# Fitting a nanobody to an acidic site on a CdiI immunity protein

Charged and polar side chains are comfortable in water, so a binder that covers them must replace the interactions it takes away. This site, on an actinomycete CdiI immunity protein domain-containing protein, poses that problem with acidic and hydroxyl groups scattered among leucines and aromatic rings.

Target sequence: MHTQITYLASSYFHQDYDLEADSPLGVVELFRESEEPATAQALAAEITTLLASPDATEDRLAEIWLDEAQAAYDPRRDGVSVRDWLSQVAGALS

Starting nanobody, numbered sequentially along the chain: EVQLQASGGGFVQPGGSLRLSCAASGSITSFPSVGWFRQAPGKEREFVSAIFVRRSDKSYYADSVKGRFTISRDNSKNTVYLQMNSLRAEDTATYYCAPRAASRYGYSSEYWGQGTQVTVSS

Every structure and binding effect here comes from computer prediction, presumably a reasonable guess but never a measurement.

The nanobody initially engages the target through two loops, CDR2 (including positions 52 to 58) and CDR3 (including 100 to 110), helped by framework residues Phe47 and Tyr60. Each round alters the running best, beginning with the starting design. Substitutions are always in the binder.

## Round 1: Arg54Ser, Arg100Leu, Ala102Leu and Arg104Tyr

Introducing Arg54Ser, Arg100Leu, Ala102Leu and Arg104Tyr is predicted to lower binding sharply. In the starting design, Arg54 hydrogen-bonds to target Tyr7 and forms a salt bridge with Glu35, while Arg100 engages target His14 and Glu20. Positions 102 and 104 make little contact. The variant cannot be placed reliably on the target. Removing three positive charges opposite an acidic surface is a plausible cause, though no single substitution can be blamed.

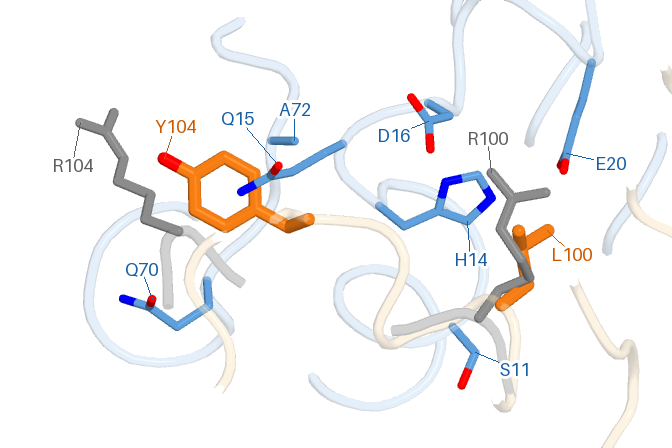
Arg104Tyr and Arg100Leu overlaid on the earlier pose near target His14, Glu20 and Gln70, with old side chains gray, new ones orange and target residues blue. Throughout, dashed lines are the polar contacts of just the one model drawn; the text follows the consensus of the predictions, so the two can differ.

## Round 2: Ala102Thr

With Ala102Thr, predicted binding stays put. Alanine has no consistent partner, whereas the larger threonine reaches target Tyr7. An added contact need not be a useful one, and the starting design remains the running best.

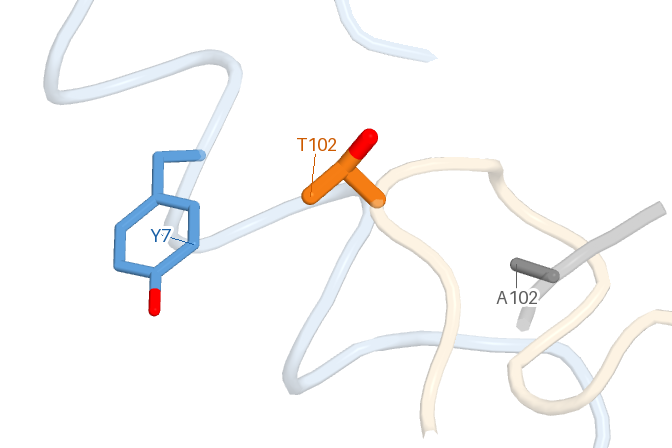
Ala102Thr beside target Tyr7, with the old binder overlaid on the new pose.

## Round 3: Arg55Pro

Once Arg55Pro is in the sequence, modelled affinity is essentially unchanged. Arg55 lies along target Ser34, Glu35 and Glu36, hydrogen-bonding to the Glu35 backbone. Proline instead rests against target Leu30, Glu33 and Ser34, and the backbone of binder Arg54 gains a hydrogen bond to Ser34. The new contacts seem to offset the old, and the substitution is not kept.

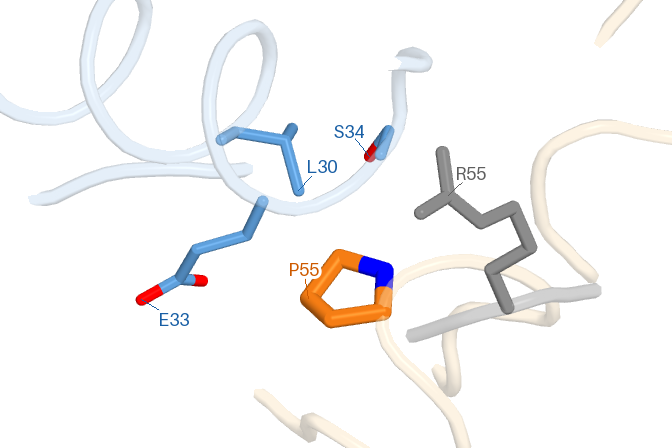
Arg55Pro near target Leu30, Glu33 and Ser34, with the old binder overlaid on the new pose.

## Round 4: Tyr107Gly

Tyr107Gly, compared with the running best, produces tighter predicted binding. The tyrosine only grazes target His14 and Asp16, and glycine has no lasting contact. Elsewhere, binder Ala101 settles against target Ser11 and His14, and Ser103 hydrogen-bonds to Asp16, although the Phe47 contact with Leu19 and the Arg100 hydrogen bond to His14 disappear. Removing the ring, or freeing the backbone, may let CDR3 seat better. This variant becomes the running best.

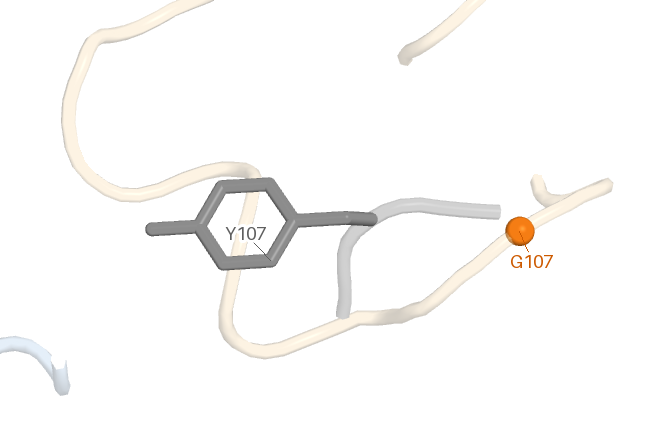
Tyr107Gly with the old binder overlaid on the new pose, and no target residue near enough to draw.

## Round 5: Arg55Lys, Ser56Asp and Arg104Thr

One would expect the variant with Arg55Lys, Ser56Asp and Arg104Thr to bind much more weakly. Lys55 keeps part of the arginine's hold but loses its backbone-to-backbone hydrogen bond with target Ser34. Ser56 lies against target Glu33 and Ser34, whereas Asp56 disengages, perhaps repelled by the glutamate. Thr104 only brushes target Ser10, on which arginine rests, and binder Ala101 loses its contacts. These effects cannot be separated, and the variant is dropped.

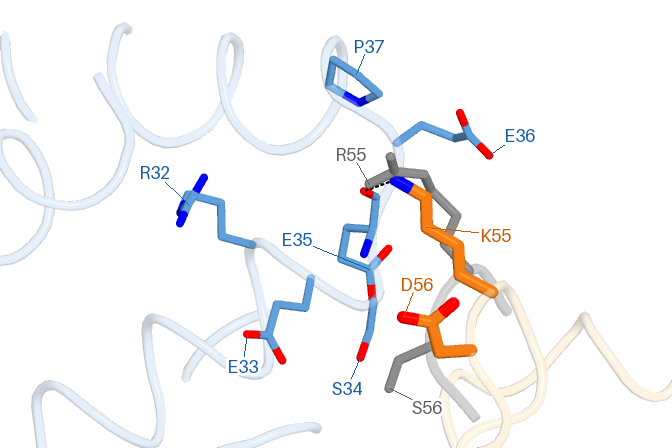
Arg55Lys and Ser56Asp beside the target stretch from Arg32 to Pro37.

## Round 6: Ser103Arg

Introducing Ser103Arg should leave binding about where it is. Both side chains touch target Gln15, and arginine turns the hydrogen bond with Asp16 into a salt bridge. Binder Phe47 also regains target Leu19. Charged groups are costly to draw out of water, which may explain why the bridge brings no clear gain. Serine stays.

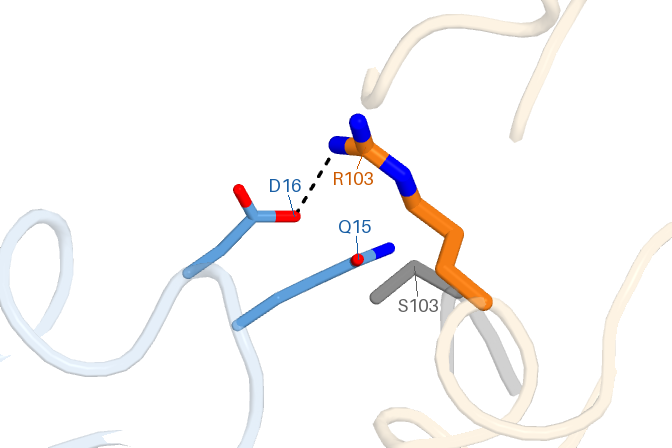
Ser103Arg beside target Gln15 and Asp16.

## Round 7: Pro32Gly, Phe52Trp, Arg54Thr and Arg100Leu

With Pro32Gly, Phe52Trp, Arg54Thr and Arg100Leu, predicted binding falls steeply. In the running best, Pro32 of CDR1 and Phe52 both touch target Tyr12, and Phe52 also covers Leu30 and Ser34. The variant reshapes this nonpolar cluster while removing salt bridges to target Glu35, Asp16 and Glu20. No dependable complex emerges, and either disturbance could be responsible.

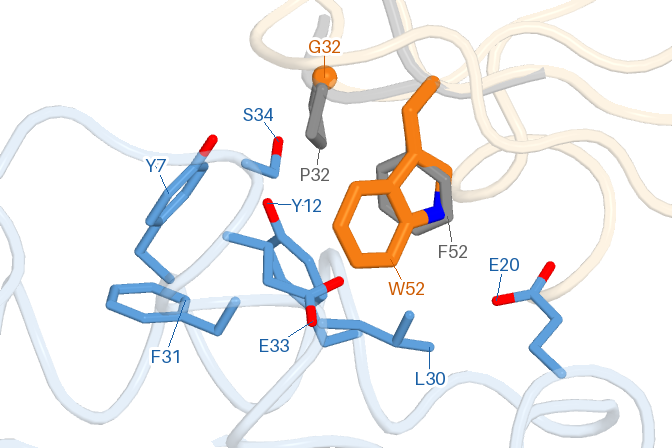
Phe52Trp and Pro32Gly overlaid on the earlier pose near target Tyr7, Tyr12, Leu30 and Ser34.

## Round 8: Arg100Pro, Ser103Arg and Tyr105His

Once Arg100Pro, Ser103Arg and Tyr105His are in the sequence, predicted affinity is higher. Pro100 gives up the salt bridges to target Asp16 and Glu20 and sits against Ser11 and His14, the surface that binder Ala101 now vacates. Arg103 moves to target His14, and position 105 has no partner before or after. Binder Phe47 reaches target Asp16 and Leu19, and Phe52 reaches Glu20.

A compact, rigid proline may allow a closer fit. Ser103Arg is neutral alone, but the gain still belongs to the combination, and all three are carried forward.

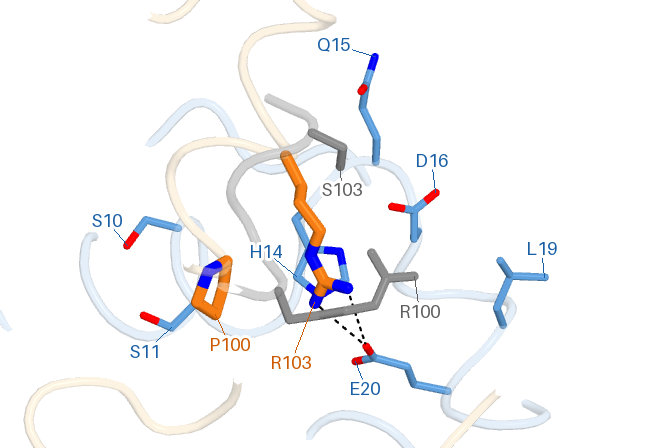
Arg100Pro and Ser103Arg near target Ser11, His14, Asp16 and Glu20.

## Round 9: Lys58Arg, Pro100Arg, Arg103Ala and Gly107Lys

Together, Lys58Arg, Pro100Arg, Arg103Ala and Gly107Lys produce looser modelled binding. Arg58 preserves the lysine's salt bridge with target Glu33, and Arg100 restores those with Asp16 and Glu20. Ala103 bonds to target Gln15 through its backbone, while Lys107 finds no partner. However, Phe47 loses target Asp16, Phe52 loses Glu20, and Arg104 swaps a hydrogen bond to the Ala69 backbone for one to the Ser10 backbone. Extra salt bridges evidently do not guarantee a better fit, and the running best stands.

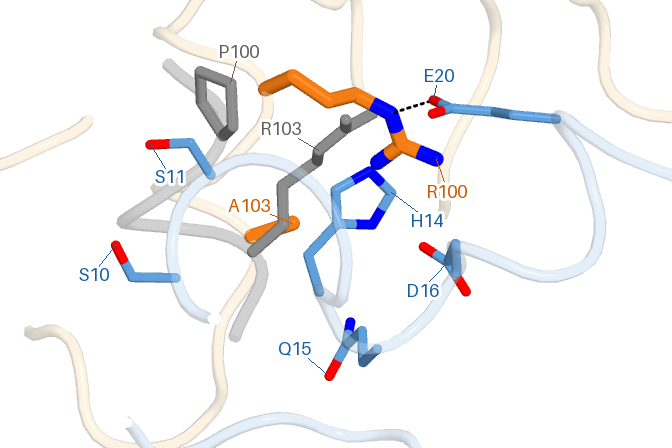
Pro100Arg and Arg103Ala near target Ser11, His14, Gln15, Asp16 and Glu20.

## Round 10: Phe52Val

One would expect the Phe52Val variant to bind far more weakly than the running best. The phenylalanine ring spans target Tyr12, Glu20, Leu30 and Ser34, and with valine no credible binding orientation is found. Since nothing else changes, the loss belongs to this position. Valine is nonpolar too, but probably cannot cover the same surface.

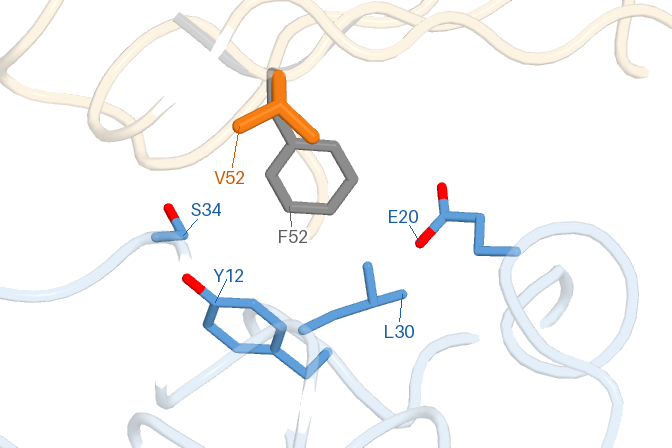
Phe52Val overlaid on the earlier pose among target Tyr12, Glu20, Leu30 and Ser34.

## Round 11: Pro32Arg, Arg54Tyr and Arg103Tyr

Introducing Pro32Arg, Arg54Tyr and Arg103Tyr is predicted to lower binding greatly. Pro32 fits against target Ser11 and Tyr12, where a long charged chain may lack room. Tyr54 cannot reproduce the salt bridge with target Glu35, and Tyr103 replaces an arginine touching His14. The variant's placement is too uncertain to show which matters most.

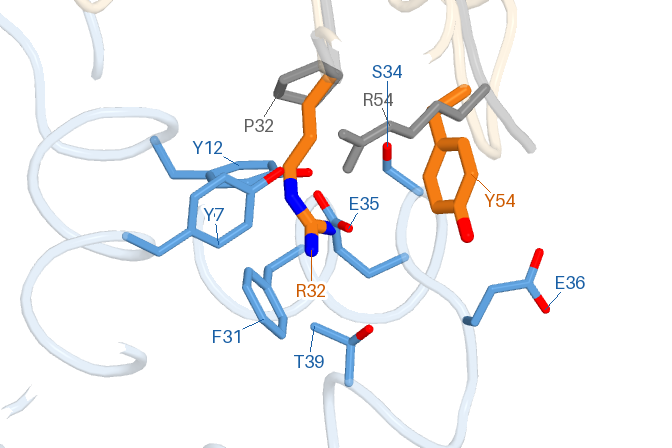
Pro32Arg and Arg54Tyr overlaid on the earlier pose near target Tyr7, Tyr12 and Glu35.

## Round 12: Arg54Phe, Arg55Tyr, Arg103Lys and Gly106Thr

With Arg54Phe, Arg55Tyr, Arg103Lys and Gly106Thr, computed binding drops a long way, leaving no trustworthy complex. Arg54 and Arg55 pair with target Glu35 and Glu36 in the running best, and neutral rings cannot answer those charges. Lys103 keeps its charge, and Gly106 has no contact to lose. Since proline is tolerated at 55, suspicion leans toward position 54, without proof.

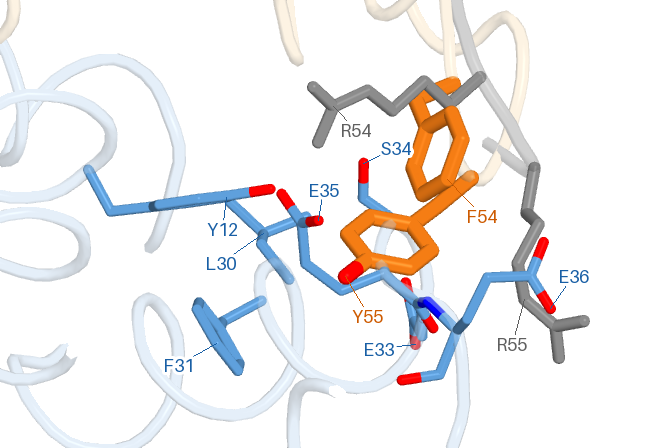
Arg55Tyr and Arg54Phe overlaid on the earlier pose near target Tyr12, Ser34, Glu35 and Glu36.

## Round 13: Pro32Met, Phe52Arg, Arg54Lys and Arg104His

Once Pro32Met, Phe52Arg, Arg54Lys and Arg104His are in place, predicted affinity is much lower. Both residues that meet target Tyr12 change, with a charge replacing the Phe52 ring. Lys54 stays positive but lacks arginine's broad hydrogen-bonding head. His104 may be too short to reach target Gln70 and the Ala69 backbone as arginine does. With no settled binding mode, all these explanations remain open.

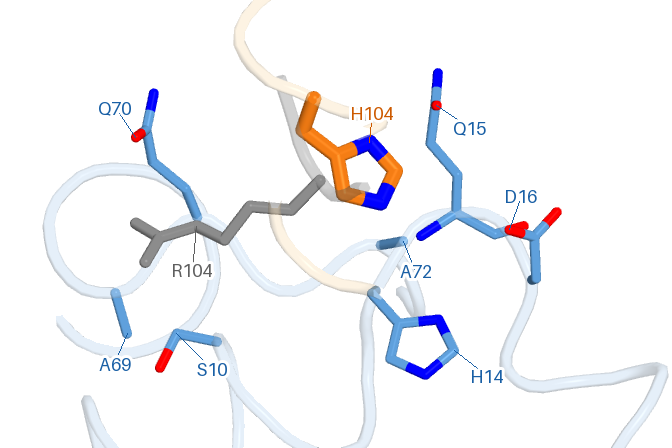
Arg104His overlaid on the earlier pose near target Ser10, Ala69 and Gln70.

## Round 14: Pro32Val, Arg55Lys and Ala101Ser

Pro32Val, Arg55Lys and Ala101Ser together produce roughly equivalent predicted binding. Val32 keeps proline's contacts with target Ser11 and Tyr12 and adds Tyr7. Lys55 loses the Glu36 salt bridge but retains Ser34 and the hydrogen bond to the Glu35 backbone. Ser101, like alanine, only skims the target. The variant is not adopted, but it suggests that the loss in round 5 owes more to Asp56 or Thr104 than to Lys55.

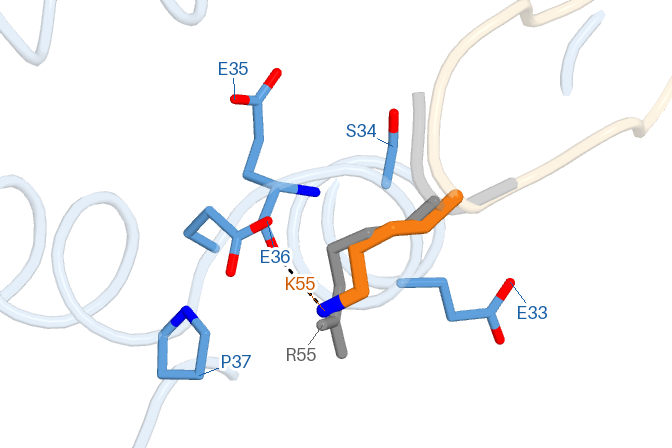
Arg55Lys beside target Ser34, Glu35 and Glu36.

## Round 15: Phe52Leu, Arg55Gly and Arg104Lys

One would expect the variant with Phe52Leu, Arg55Gly and Arg104Lys to bind much more weakly. Leucine lacks the flat face that Phe52 offers target Tyr12 and Leu30, glycine removes the side chain lying along Glu35 and Glu36, and lysine may not duplicate the hydrogen bonds to Ala69 and Gln70. The complex is poorly defined. Position 52 is a likely contributor, given round 10.

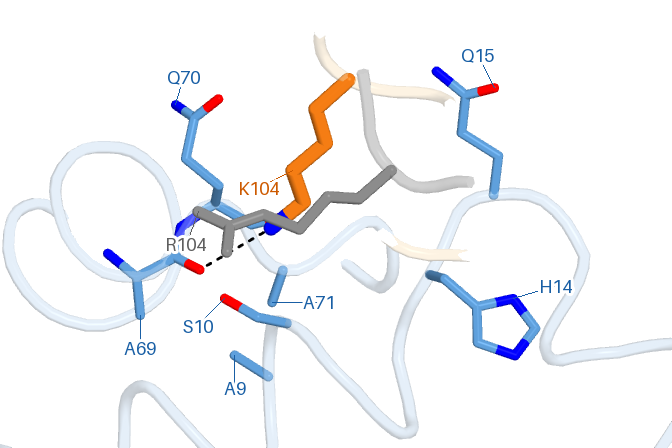
Arg104Lys near target Ser10, Ala69 and Gln70.

## Round 16: Ala101Ile

Introducing Ala101Ile is predicted to lower binding severely. Alanine just reaches target Ser10. With isoleucine the nanobody shifts, leaving this residue loosely near target Tyr12 and Ser34. Binder Phe52 loses target Glu20, and Arg104 loses its bond to the Ala69 backbone. Isoleucine branches right beside the backbone, a shape this part of the loop may accommodate poorly.

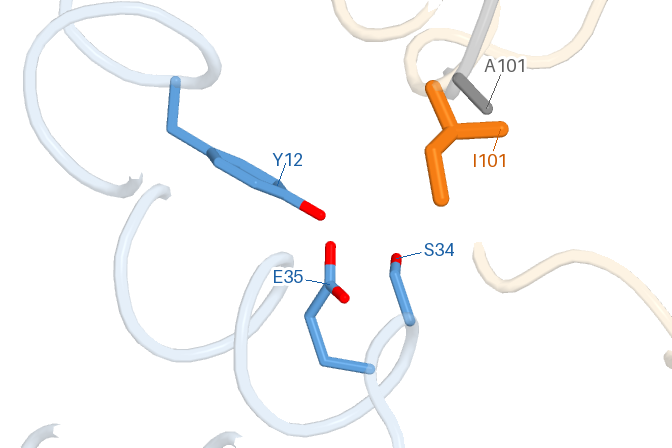
Ala101Ile near target Tyr12, Ser34 and Glu35, with the old binder overlaid on the new pose.

## Round 17: Phe52Ile, Arg55Ser and Ala101His

With Phe52Ile, Arg55Ser and Ala101His, predicted binding goes down sharply. The ring over target Tyr12 and Leu30 is gone, serine cannot form a salt bridge with Glu36, and histidine adds bulk near Ser10. The variant has no convincing orientation from which to apportion the loss.

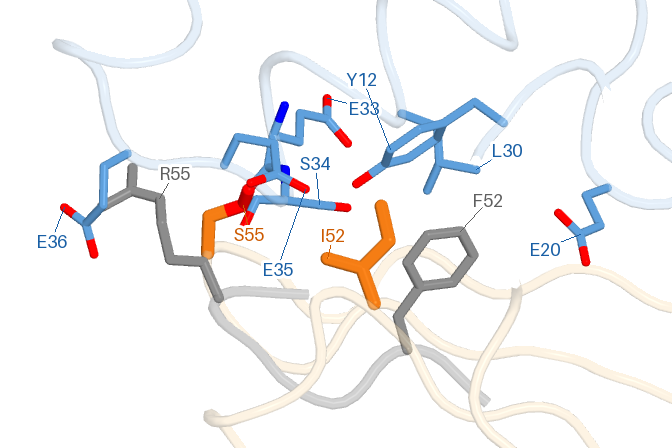
Arg55Ser and Phe52Ile near target Tyr12, Leu30, Ser34 and Glu36.

## Round 18: Phe52Ile

Once Phe52Ile alone is in the sequence, modelled affinity is far lower, and again the nanobody cannot be reliably placed. This substitution is therefore enough to account for round 17. Isoleucine is larger than valine yet also fails, suggesting that the patch around target Tyr12 and Leu30 needs a ring's breadth and shape as well as hydrophobicity.

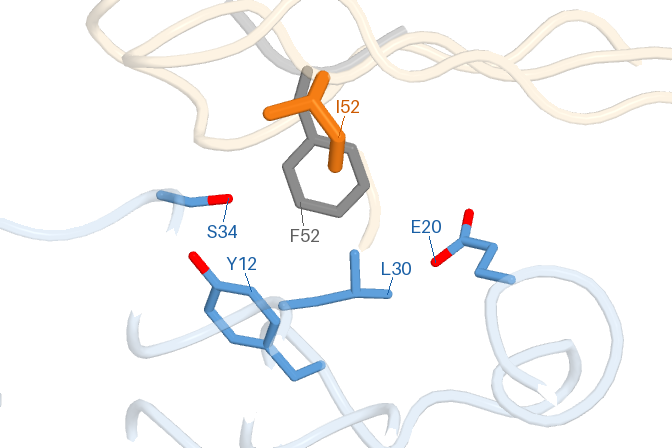
Phe52Ile among target Tyr12, Glu20, Leu30 and Ser34.

## Round 19: Val53Thr, Ala101Trp, Ser108Asp and Glu110Asp

Val53Thr, Ala101Trp, Ser108Asp and Glu110Asp, compared with the running best, produce tighter predicted binding. Only Trp101 consistently touches the target, resting on Ser11 where alanine merely grazes Ser10. Binder Arg104 loses its bond to the target Ala69 backbone. Tryptophan is flat and branches farther from the backbone than isoleucine, so shape may matter more than size here. The other substitutions could act through loop conformation, and the contacts cannot assign the credit. All four are kept.

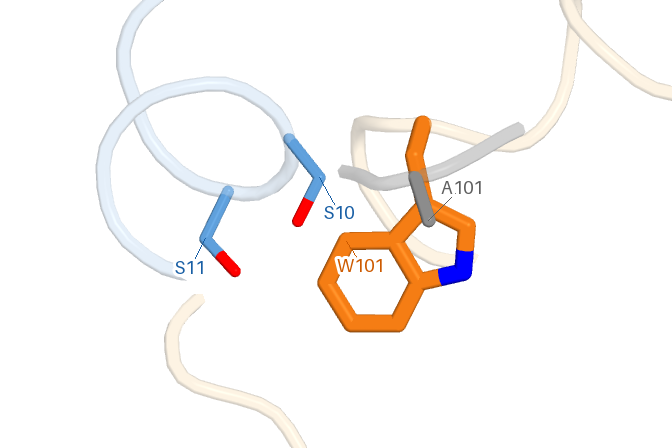
Ala101Trp beside target Ser10 and Ser11.

## The resulting design

The round 19 variant is the best overall and is predicted to bind much better than the starting nanobody. It carries Val53Thr, Arg100Pro, Ala101Trp, Ser103Arg, Tyr105His, Tyr107Gly, Ser108Asp and Glu110Asp.

Final sequence: EVQLQASGGGFVQPGGSLRLSCAASGSITSFPSVGWFRQAPGKEREFVSAIFTRRSDKSYYADSVKGRFTISRDNSKNTVYLQMNSLRAEDTATYYCAPPWARRHGGDSDYWGQGTQVTVSS

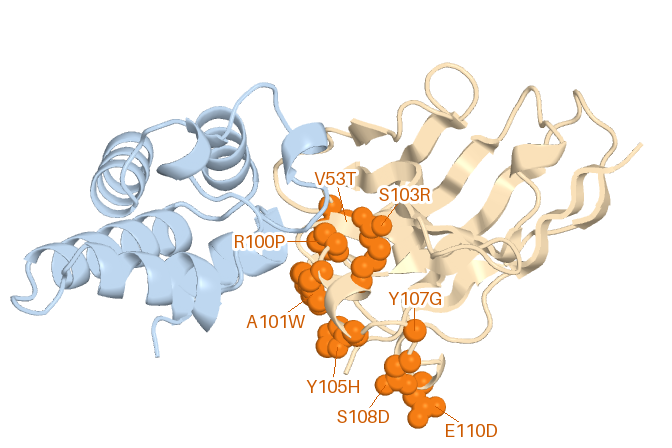
The final complex, with the target pale blue, the binder pale orange and side chains that differ from the start as orange spheres.

## What this target wants from a binder

The predictions most clearly favor phenylalanine at binder position 52, covering target Tyr12 and Leu30, with a compact proline or valine at 32. They also favor keeping Arg54 opposite target Tyr7 and Glu35, and Arg104 bonded to the backbone of target Ala9, Ser10 and Gln70. Every variant replacing either arginine fares badly, although neither is changed alone. Position 55 is more forgiving, accepting proline or lysine. Binder Phe47, Lys58 and Tyr60 complete the interface around target Leu19 and Glu20.

In CDR3, the predictions favor close fit over additional salt bridges. Glycine at 107 helps by itself, while Pro100 and Trp101, lying against target Ser11, each belong to a favorable combination. Arg103 pairs with target Asp16, though it brings no gain alone.

The models argue against valine or isoleucine at 52 and isoleucine at 101. More tentatively, they discourage an acid at 56 beside target Glu33 and the removal of several target-facing arginines at once.